Biochemist: The target is an ABC-type transport auxiliary lipoprotein component domain-containing protein from Aliidiomarina, or possibly one domain of it: MRRLLAVCFSGLLLAGCATSPQMPETVQINLPLRLSSPTQHLPLIQLQVQDQRGQSHVLRVEHNQDHAEFATTNVPLATLISEELAKHWRISSQSPLQLTLYIEDALIRVQHVNQEYQTSQTIRLRLQGQHRNHTITRRYQTVITGAPLRTADYERWQRSFNQGLTDTIQQLLDDPELQQWLRQQSQ

The starting design is a 67-residue minibinder: MRTLKDLIGDEILEIARERLLRGEPRVKIGDYSFVRARLVGRKNVKAIAVLDKNNEFLDYFIVNLER

In silico complex, binder last:
Amino acid sequence: MRRLLAVCFSGLLLAGCATSPQMPETVQINLPLRLSSPTQHLPLIQLQVQDQRGQSHVLRVEHNQDHAEFATTNVPLATLISEELAKHWRISSQSPLQLTLYIEDALIRVQHVNQEYQTSQTIRLRLQGQHRNHTITRRYQTVITGAPLRTADYERWQRSFNQGLTDTIQQLLDDPELQQWLRQQSQ
Amino acid sequence: MRTLKDLIGDEILEIARERLLRGEPRVKIGDYSFVRARLVGRKNVKAIAVLDKNNEFLDYFIVNLER
Repeated sequence: MRRLLAVCFSGLLLAGCATSPQMPETVQINLPLRLSSPTQHLPLIQLQVQDQRGQSHVLRVEHNQDHAEFATTNVPLATLISEELAKHWRISSQSPLQLTLYIEDALIRVQHVNQEYQTSQTIRLRLQGQHRNHTITRRYQTVITGAPLRTADYERWQRSFNQGLTDTIQQLLDDPELQQWLRQQSQ
Repeated sequence: MRTLKDLIGDEILEIARERLLRGEPRVKIGDYSFVRARLVGRKNVKAIAVLDKNNEFLDYFIVNLER
């Protein structure tokens, strides 16, 4: 047996160990929202974001009925959404114009069936506006069924969740009925 | 209004924790089932997953599985 063959085999093992990154500890939230419609004519808003999901995770990987993996965000999802909306709206706790955003659903669910990972995700937001005796209710959602994968791809699932959340918040920011209602409250 | 933890109760969660720690693969108490769970990327954190009566996953709880 030649020593050169043993050295090559050992080198492959070392390369594998040295180059394998750790899995992310949490789902990294990045909301690359597009430049929205101009908001300079909108009134000051008192904004609240409330998490109504009744669950603490955003990713669930169901390997079988006895085995699942969970992930959440390091910062509460309601806080992340609130901070992002504050980049686009003028926020004041003193404003009589109240907007409450409810997070009703925000999950990417992965099921391992027939040796394939099948994904489905739902993001559902409900917005309630109140100013004096005027109200508005708007709903926004994204529902996506992903293509099956033979291999677990946690980074792909994280990107898919971020895209769905981004798309749903973008619907809210671009909603012409909400924008019209908000302008009417400033007159 | 009521969280899943409130519906289950701390006593039931503790019973499930102890039985899972002893090696049972699944614990059924009332309408809930409990299994050991993992957090993605957090191998040193222990958790319990909760399933409903239809064996659908509801949520997870971080637990202390050390003695």

Where do they meet?

Structural biologist: The binder's second strand pairs with the target's strand at A68 and F70. Its fourth strand and the preceding loop lie against the target between Q55 and A68. Every structure and outcome here is a computed prediction, with no measurement behind it.

Biochemist: Each variant is compared with its parent, the best design so far. Is predicted binding lower or higher after R38I?

Structural biologist: Lower, so the parent stays. Binder R38, in the second strand, forms backbone hydrogen bonds with target A68 and F70. Isoleucine keeps them, so the contacts don't explain the decline.

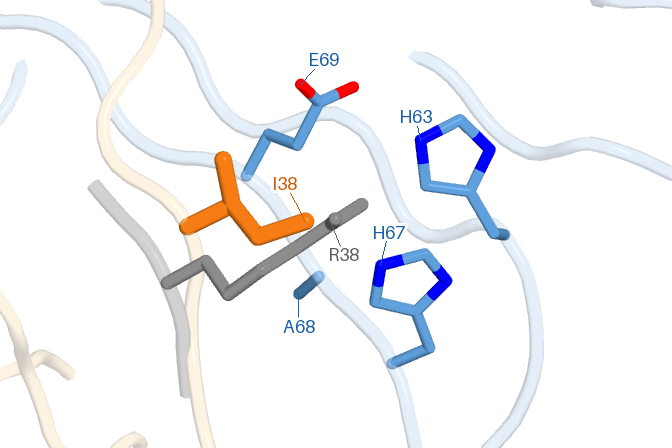
R38I near target H67, A68 and E69, with the old side chain gray, the new one orange and target residues blue. Throughout, dashed lines are the polar contacts of just the one model drawn; the text counts only contacts that most of the models share.

Biochemist: Is the L51F variant predicted to bind more tightly than the parent?

Structural biologist: No, much more weakly. Binder L51, in the third strand, only grazes target Q65. Phenylalanine reaches target E62, but the binder repositions. It gains contacts with target H67 and A68, while its R26 loses a salt bridge to target D66 and its V40 leaves target E69 and A71. The ring may be too bulky for the original arrangement.

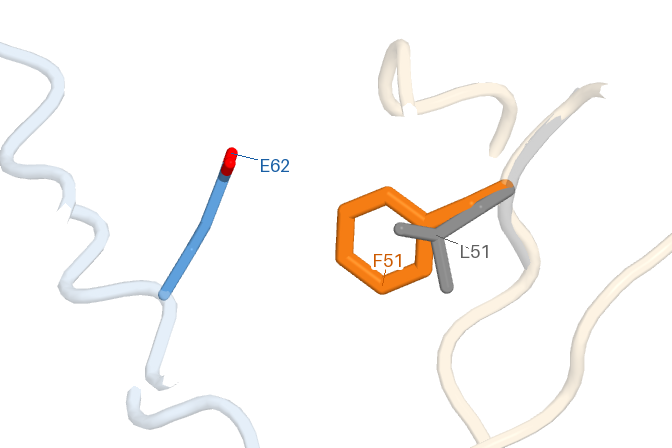
L51F beside target E62, with the old binder overlaid on the new pose.

Biochemist: True or false: R26V strengthens predicted binding.

Structural biologist: False; it gets weaker. From a binder loop, R26 forms that salt bridge with target D66 and hydrogen-bonds to the backbone of target Q65. Valine merely brushes D66, and probably lacks both the reach and the charge this spot favors.

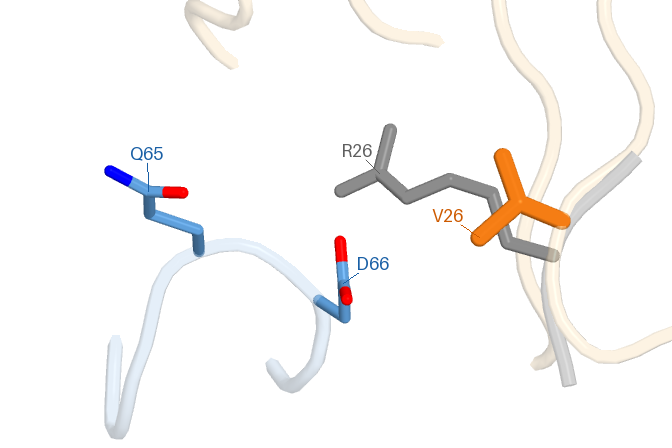
R26V with target Q65 and D66.

Biochemist: Would L51I+F57P be expected to make the binder worse or better?

Structural biologist: Far worse, with no reliable placement on the target. Binder L51 has little contact to lose, whereas F57, in the loop before the fourth strand, rests against target R60, E62, Q65 and A68. Proline removes that ring and constrains the backbone. That is a plausible cause, though the two substitutions aren't separated.

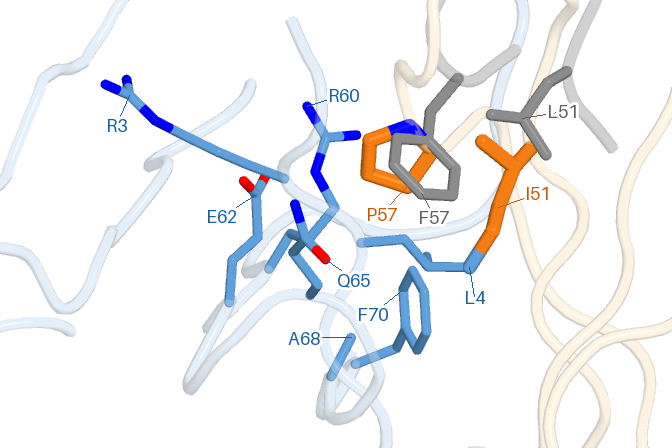
L51I+F57P, with target residues including R60, E62, Q65 and A68.

Biochemist: Does V35I+D59N lower or raise predicted binding?

Structural biologist: It lowers it. In the second strand, I35 keeps valine's contact with target D66 and adds H67. In the fourth, binder D59 hydrogen-bonds to target S56 and H57, while the neutral asparagine only skims that region. The binder also moves, making some new contacts but breaking the salt bridge from its E56 to target R109. The lost polar bonds may outweigh the gains, but neither substitution can be blamed alone.

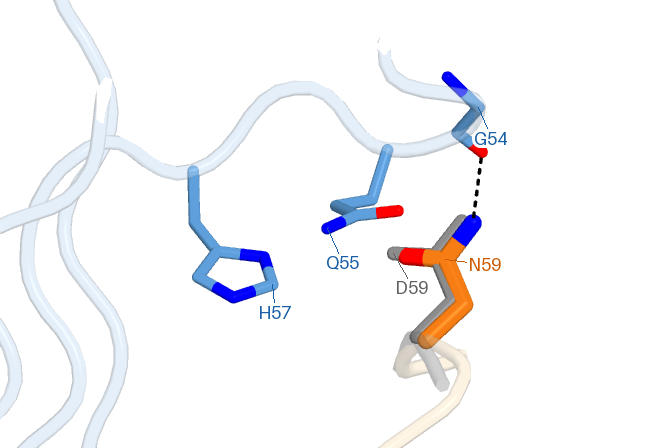
D59N near target G54, Q55 and H57, with the old binder overlaid on the new pose.

Biochemist: Does A37W+E56W bind more tightly than the parent in the model?

Structural biologist: No, far more weakly, and no convincing complex emerges. Binder A37, in the second strand, sits against target F70, where tryptophan may not fit. Replacing the loop residue E56 removes a negative charge near target E62, but also the salt bridge to target R109. Either could be responsible.

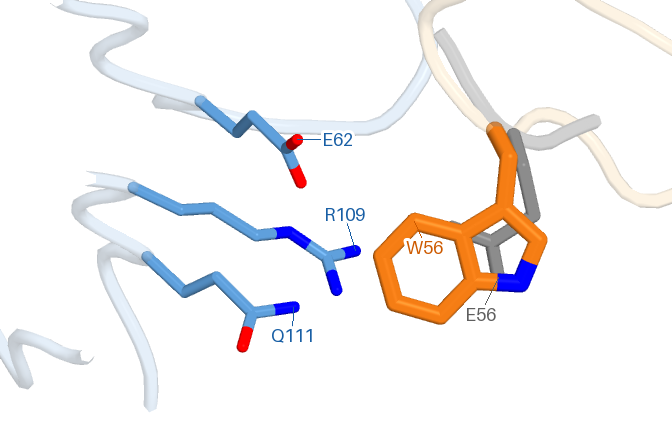
E56W near target E62, R109 and Q111, with the variant overlaid on the earlier design's pose.

Biochemist: True or false: A37L improves computed binding.

Structural biologist: False; it falls sharply, and the binder's position becomes uncertain. With only this residue changed, I infer that alanine fits closely against target F70 and larger side chains crowd the paired strands. That also fits the tryptophan variant.

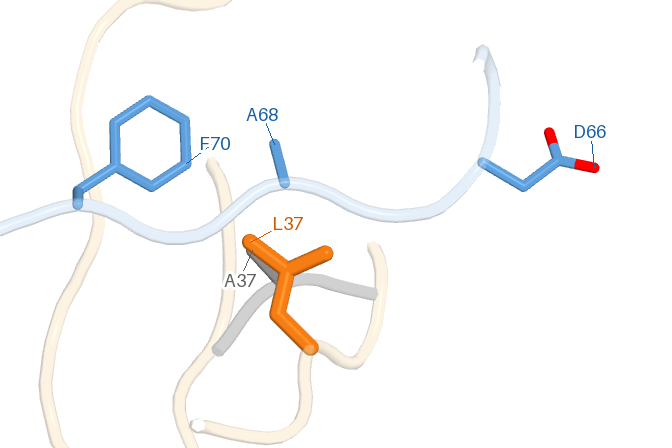
A37L with target D66, A68 and F70.

Biochemist: Hypothetically, would F57I make binding worse or better?

Structural biologist: Much worse, by prediction, again without a dependable pose. Isoleucine is hydrophobic, but shorter and branched near the backbone. It probably can't reproduce the flat ring's fit against target R60, E62, Q65 and A68.

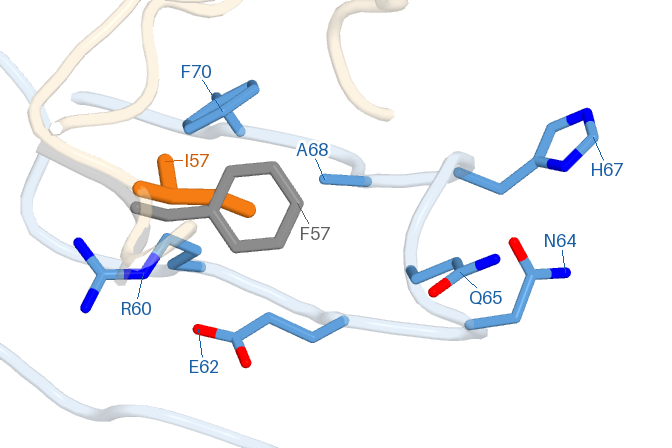
F57I with target residues including R60, E62, Q65 and A68.

Biochemist: Is predicted binding lower or higher after V40I+L58M?

Structural biologist: Higher, and this variant becomes the parent. Binder V40, just past the second strand, contacts target E69, A71 and Y154 and shares a backbone hydrogen bond with target F70. Isoleucine keeps all that and also nestles against target M23, L59 and F70. In the fourth strand, M58 grazes target Q55, H57 and R60 just as leucine does. Fuller hydrophobic packing at 40 is the likelier explanation, though it isn't isolated.

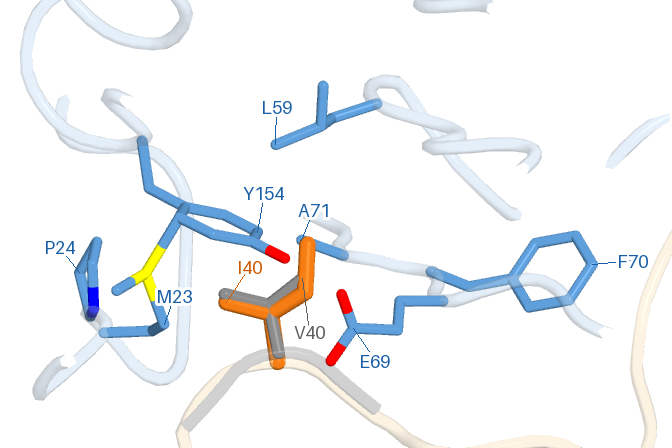
V40I among target M23, P24, L59, E69, F70, A71 and Y154.

Biochemist: Is R38P+F57A expected to bind more tightly than this new parent?

Structural biologist: No, far more weakly, with no trustworthy binding mode. Proline lacks the backbone NH that binder residue 38 can offer in pairing with target A68 and F70. Alanine strips away the ring lying against target R60 and E62. Either loss might be enough.

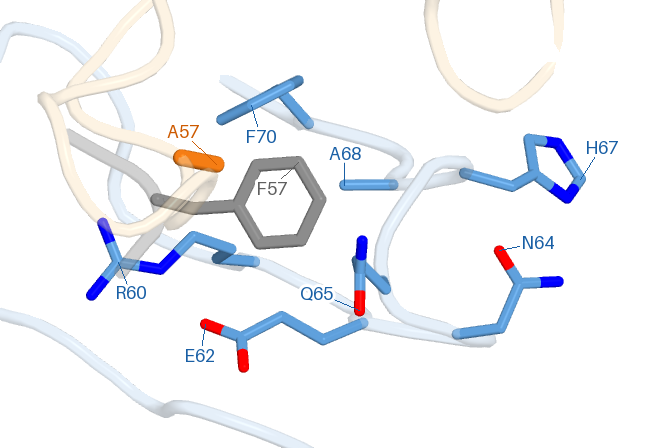
F57A with target residues including R60, E62, Q65 and A68.

Biochemist: True or false: D59Q strengthens binding in the model.

Structural biologist: False; binding gets much weaker, and the model can't place the binder with confidence. The aspartate touches target Q55 and hydrogen-bonds to target H57 and S56, including the serine's backbone. Glutamine is longer and uncharged. Together with the asparagine variant, this suggests that the site prefers a short carboxylate.

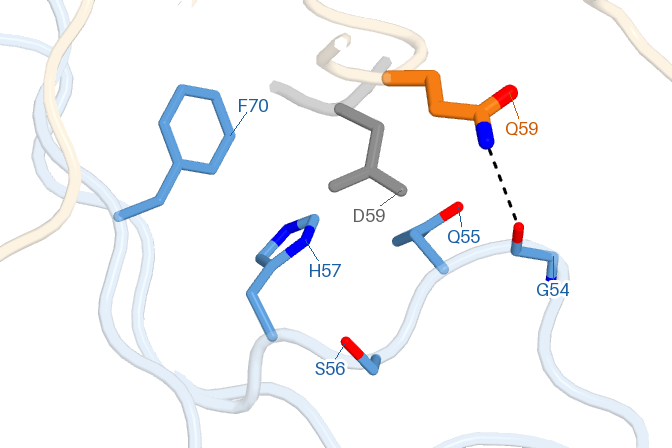
D59Q with target residues including Q55, S56 and H57.

Biochemist: Would Y60R be predicted to make the binder worse or better?

Structural biologist: Far worse. Binder Y60, in the fourth strand, leans on target H57 and F70. Arginine still touches F70 and adds a hydrogen bond to target S56, but loses H57, and binder D59 no longer lies snugly against S56. The new bond seems a poor trade for a ring meeting other rings.

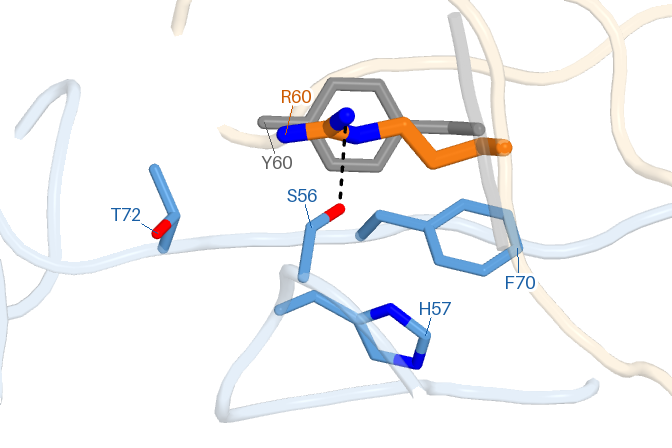
Y60R with target S56, H57, F70 and T72.

Biochemist: After F57Y, is computed binding lower or higher?

Structural biologist: Higher, so it joins I40 and M58 in the parent. Tyrosine keeps the ring's contacts with target R60, E62, Q65 and A68, and adds hydrogen bonds to the target backbone at N64, Q65, D66 and H67. Its hydroxyl presumably anchors that turn without sacrificing the aromatic fit. Elsewhere, binder M1 gains contacts with target D51 and S56, including a backbone hydrogen bond to D51, which may also contribute.

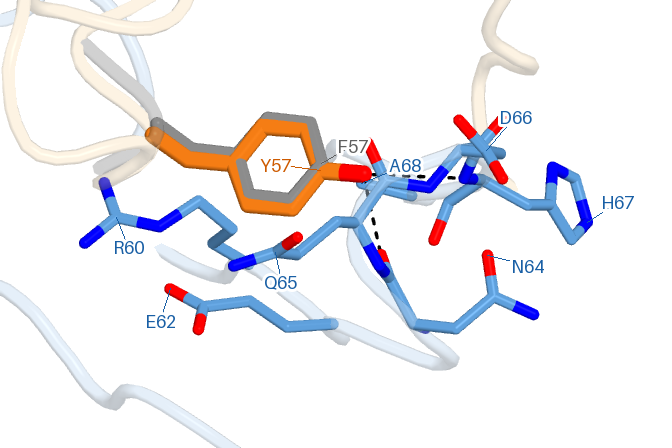
F57Y with target R60, E62, A68 and the stretch from N64 to H67.

Biochemist: Does the model have M1G+R38K binding more tightly than that parent?

Structural biologist: No; binding is weaker. At the binder's N terminus, M1 lies against target D51, R53 and S56. Glycine loses that packing and the backbone bond to D51, only brushing target Q52 and R53. Lysine at 38 preserves arginine's strand pairing and its present contact with target H67. The visible loss is at the terminus, but lysine isn't cleared.

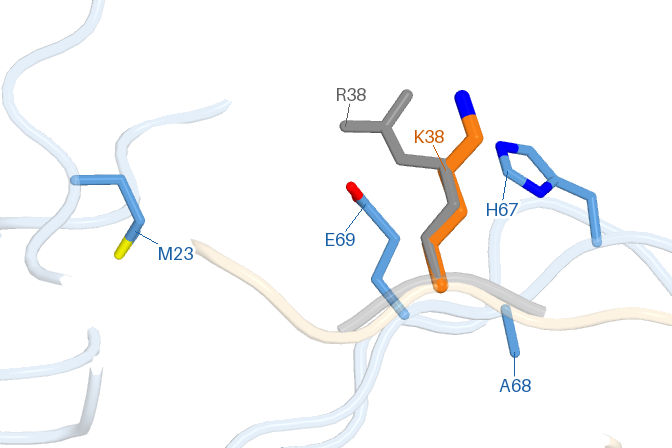
R38K with target M23, H67, A68 and E69.

Biochemist: True or false: R38K+M58L strengthens predicted binding.

Structural biologist: False; it weakens. Here K38 keeps the backbone bonds but loses target H67, while the restored L58 makes the same glancing contacts as methionine. Binder L51 settles against target Q65, and binder M1 lets go of target D51 and S56. The decline can't be assigned to either substitution.

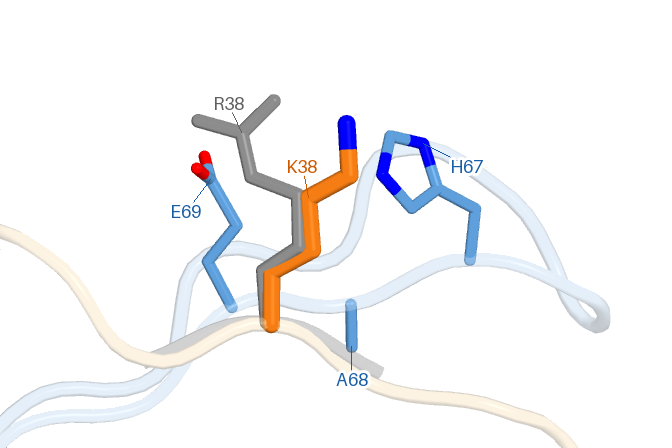
R38K near target H67, A68 and E69, with the old binder overlaid on the new pose.

Biochemist: Would M1G by itself be expected to make binding worse or better?

Structural biologist: Worse. Methionine's contacts with target D51, R53 and S56 disappear, and glycine makes no lasting contact of its own. The side chain probably helps hold a flexible terminus in place, and its loss could account for the M1G+R38K result.

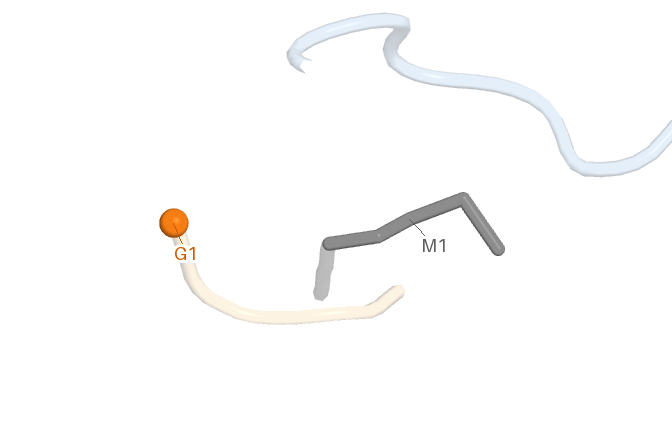
M1G, with the old binder overlaid on the new pose and no target residue near enough to draw.

Biochemist: Is predicted binding lower or higher after N44D+D52N?

Structural biologist: Lower. Both positions are in binder loops, and neither touches the target consistently before or after. Binder M1 again loses target D51 and S56, which suggests that its hold is fragile, but the contacts don't show how these substitutions would disturb it.

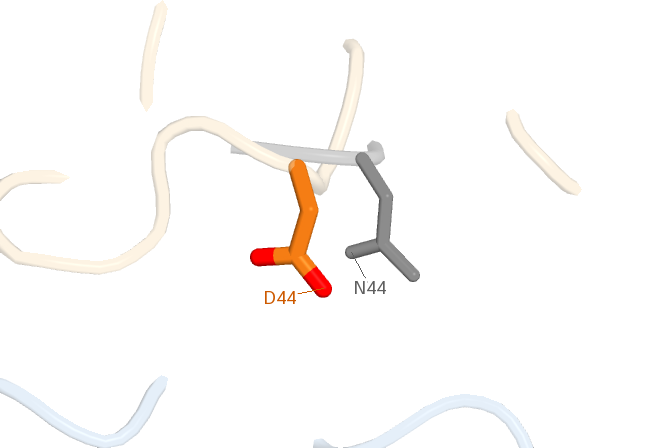
N44D, with no target residue near enough to draw.

Biochemist: Which design comes out best overall?

Structural biologist: The one carrying V40I+F57Y+L58M. It has a confidently modelled interface and is predicted to bind better than the starting design.

Its sequence is: MRTLKDLIGDEILEIARERLLRGEPRVKIGDYSFVRARLIGRKNVKAIAVLDKNNEYMDYFIVNLER

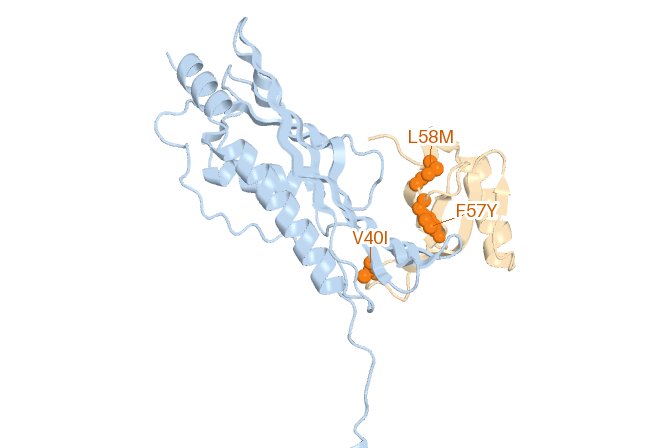
The whole final complex, with the target pale blue, the binder pale orange and side chains that differ from the start as orange spheres.

Biochemist: So what does this target want from a binder?

Structural biologist: The predictions favor a strand paired with target A68 and F70, with a small alanine at binder position 37 and arginine retained at 38. Just beyond it, they favor isoleucine at 40, reaching target M23, L59 and Y154, although that gain comes together with methionine at 58.

They favor aromatic rings at binder positions 57 and 60. Tyrosine does best at 57, where it can also hydrogen-bond to the target backbone from N64 to H67, and the tyrosine at 60 meets target H57 and F70. On the polar side, they favor binder D59 against target S56 and H57, and binder R26 opposite target D66. Binder M1 adds a useful but easily lost hold near target D51. Binder E56 pairs with target R109, though its worth isn't isolated.

The modelled results argue against extra bulk at binder positions 37 and 51, giving up either aromatic ring, neutralizing 26 or 59, and trimming the first residue to glycine. Proline in the pairing strand is also suspect. A new contact tends to accompany better predicted binding only when the existing ones survive.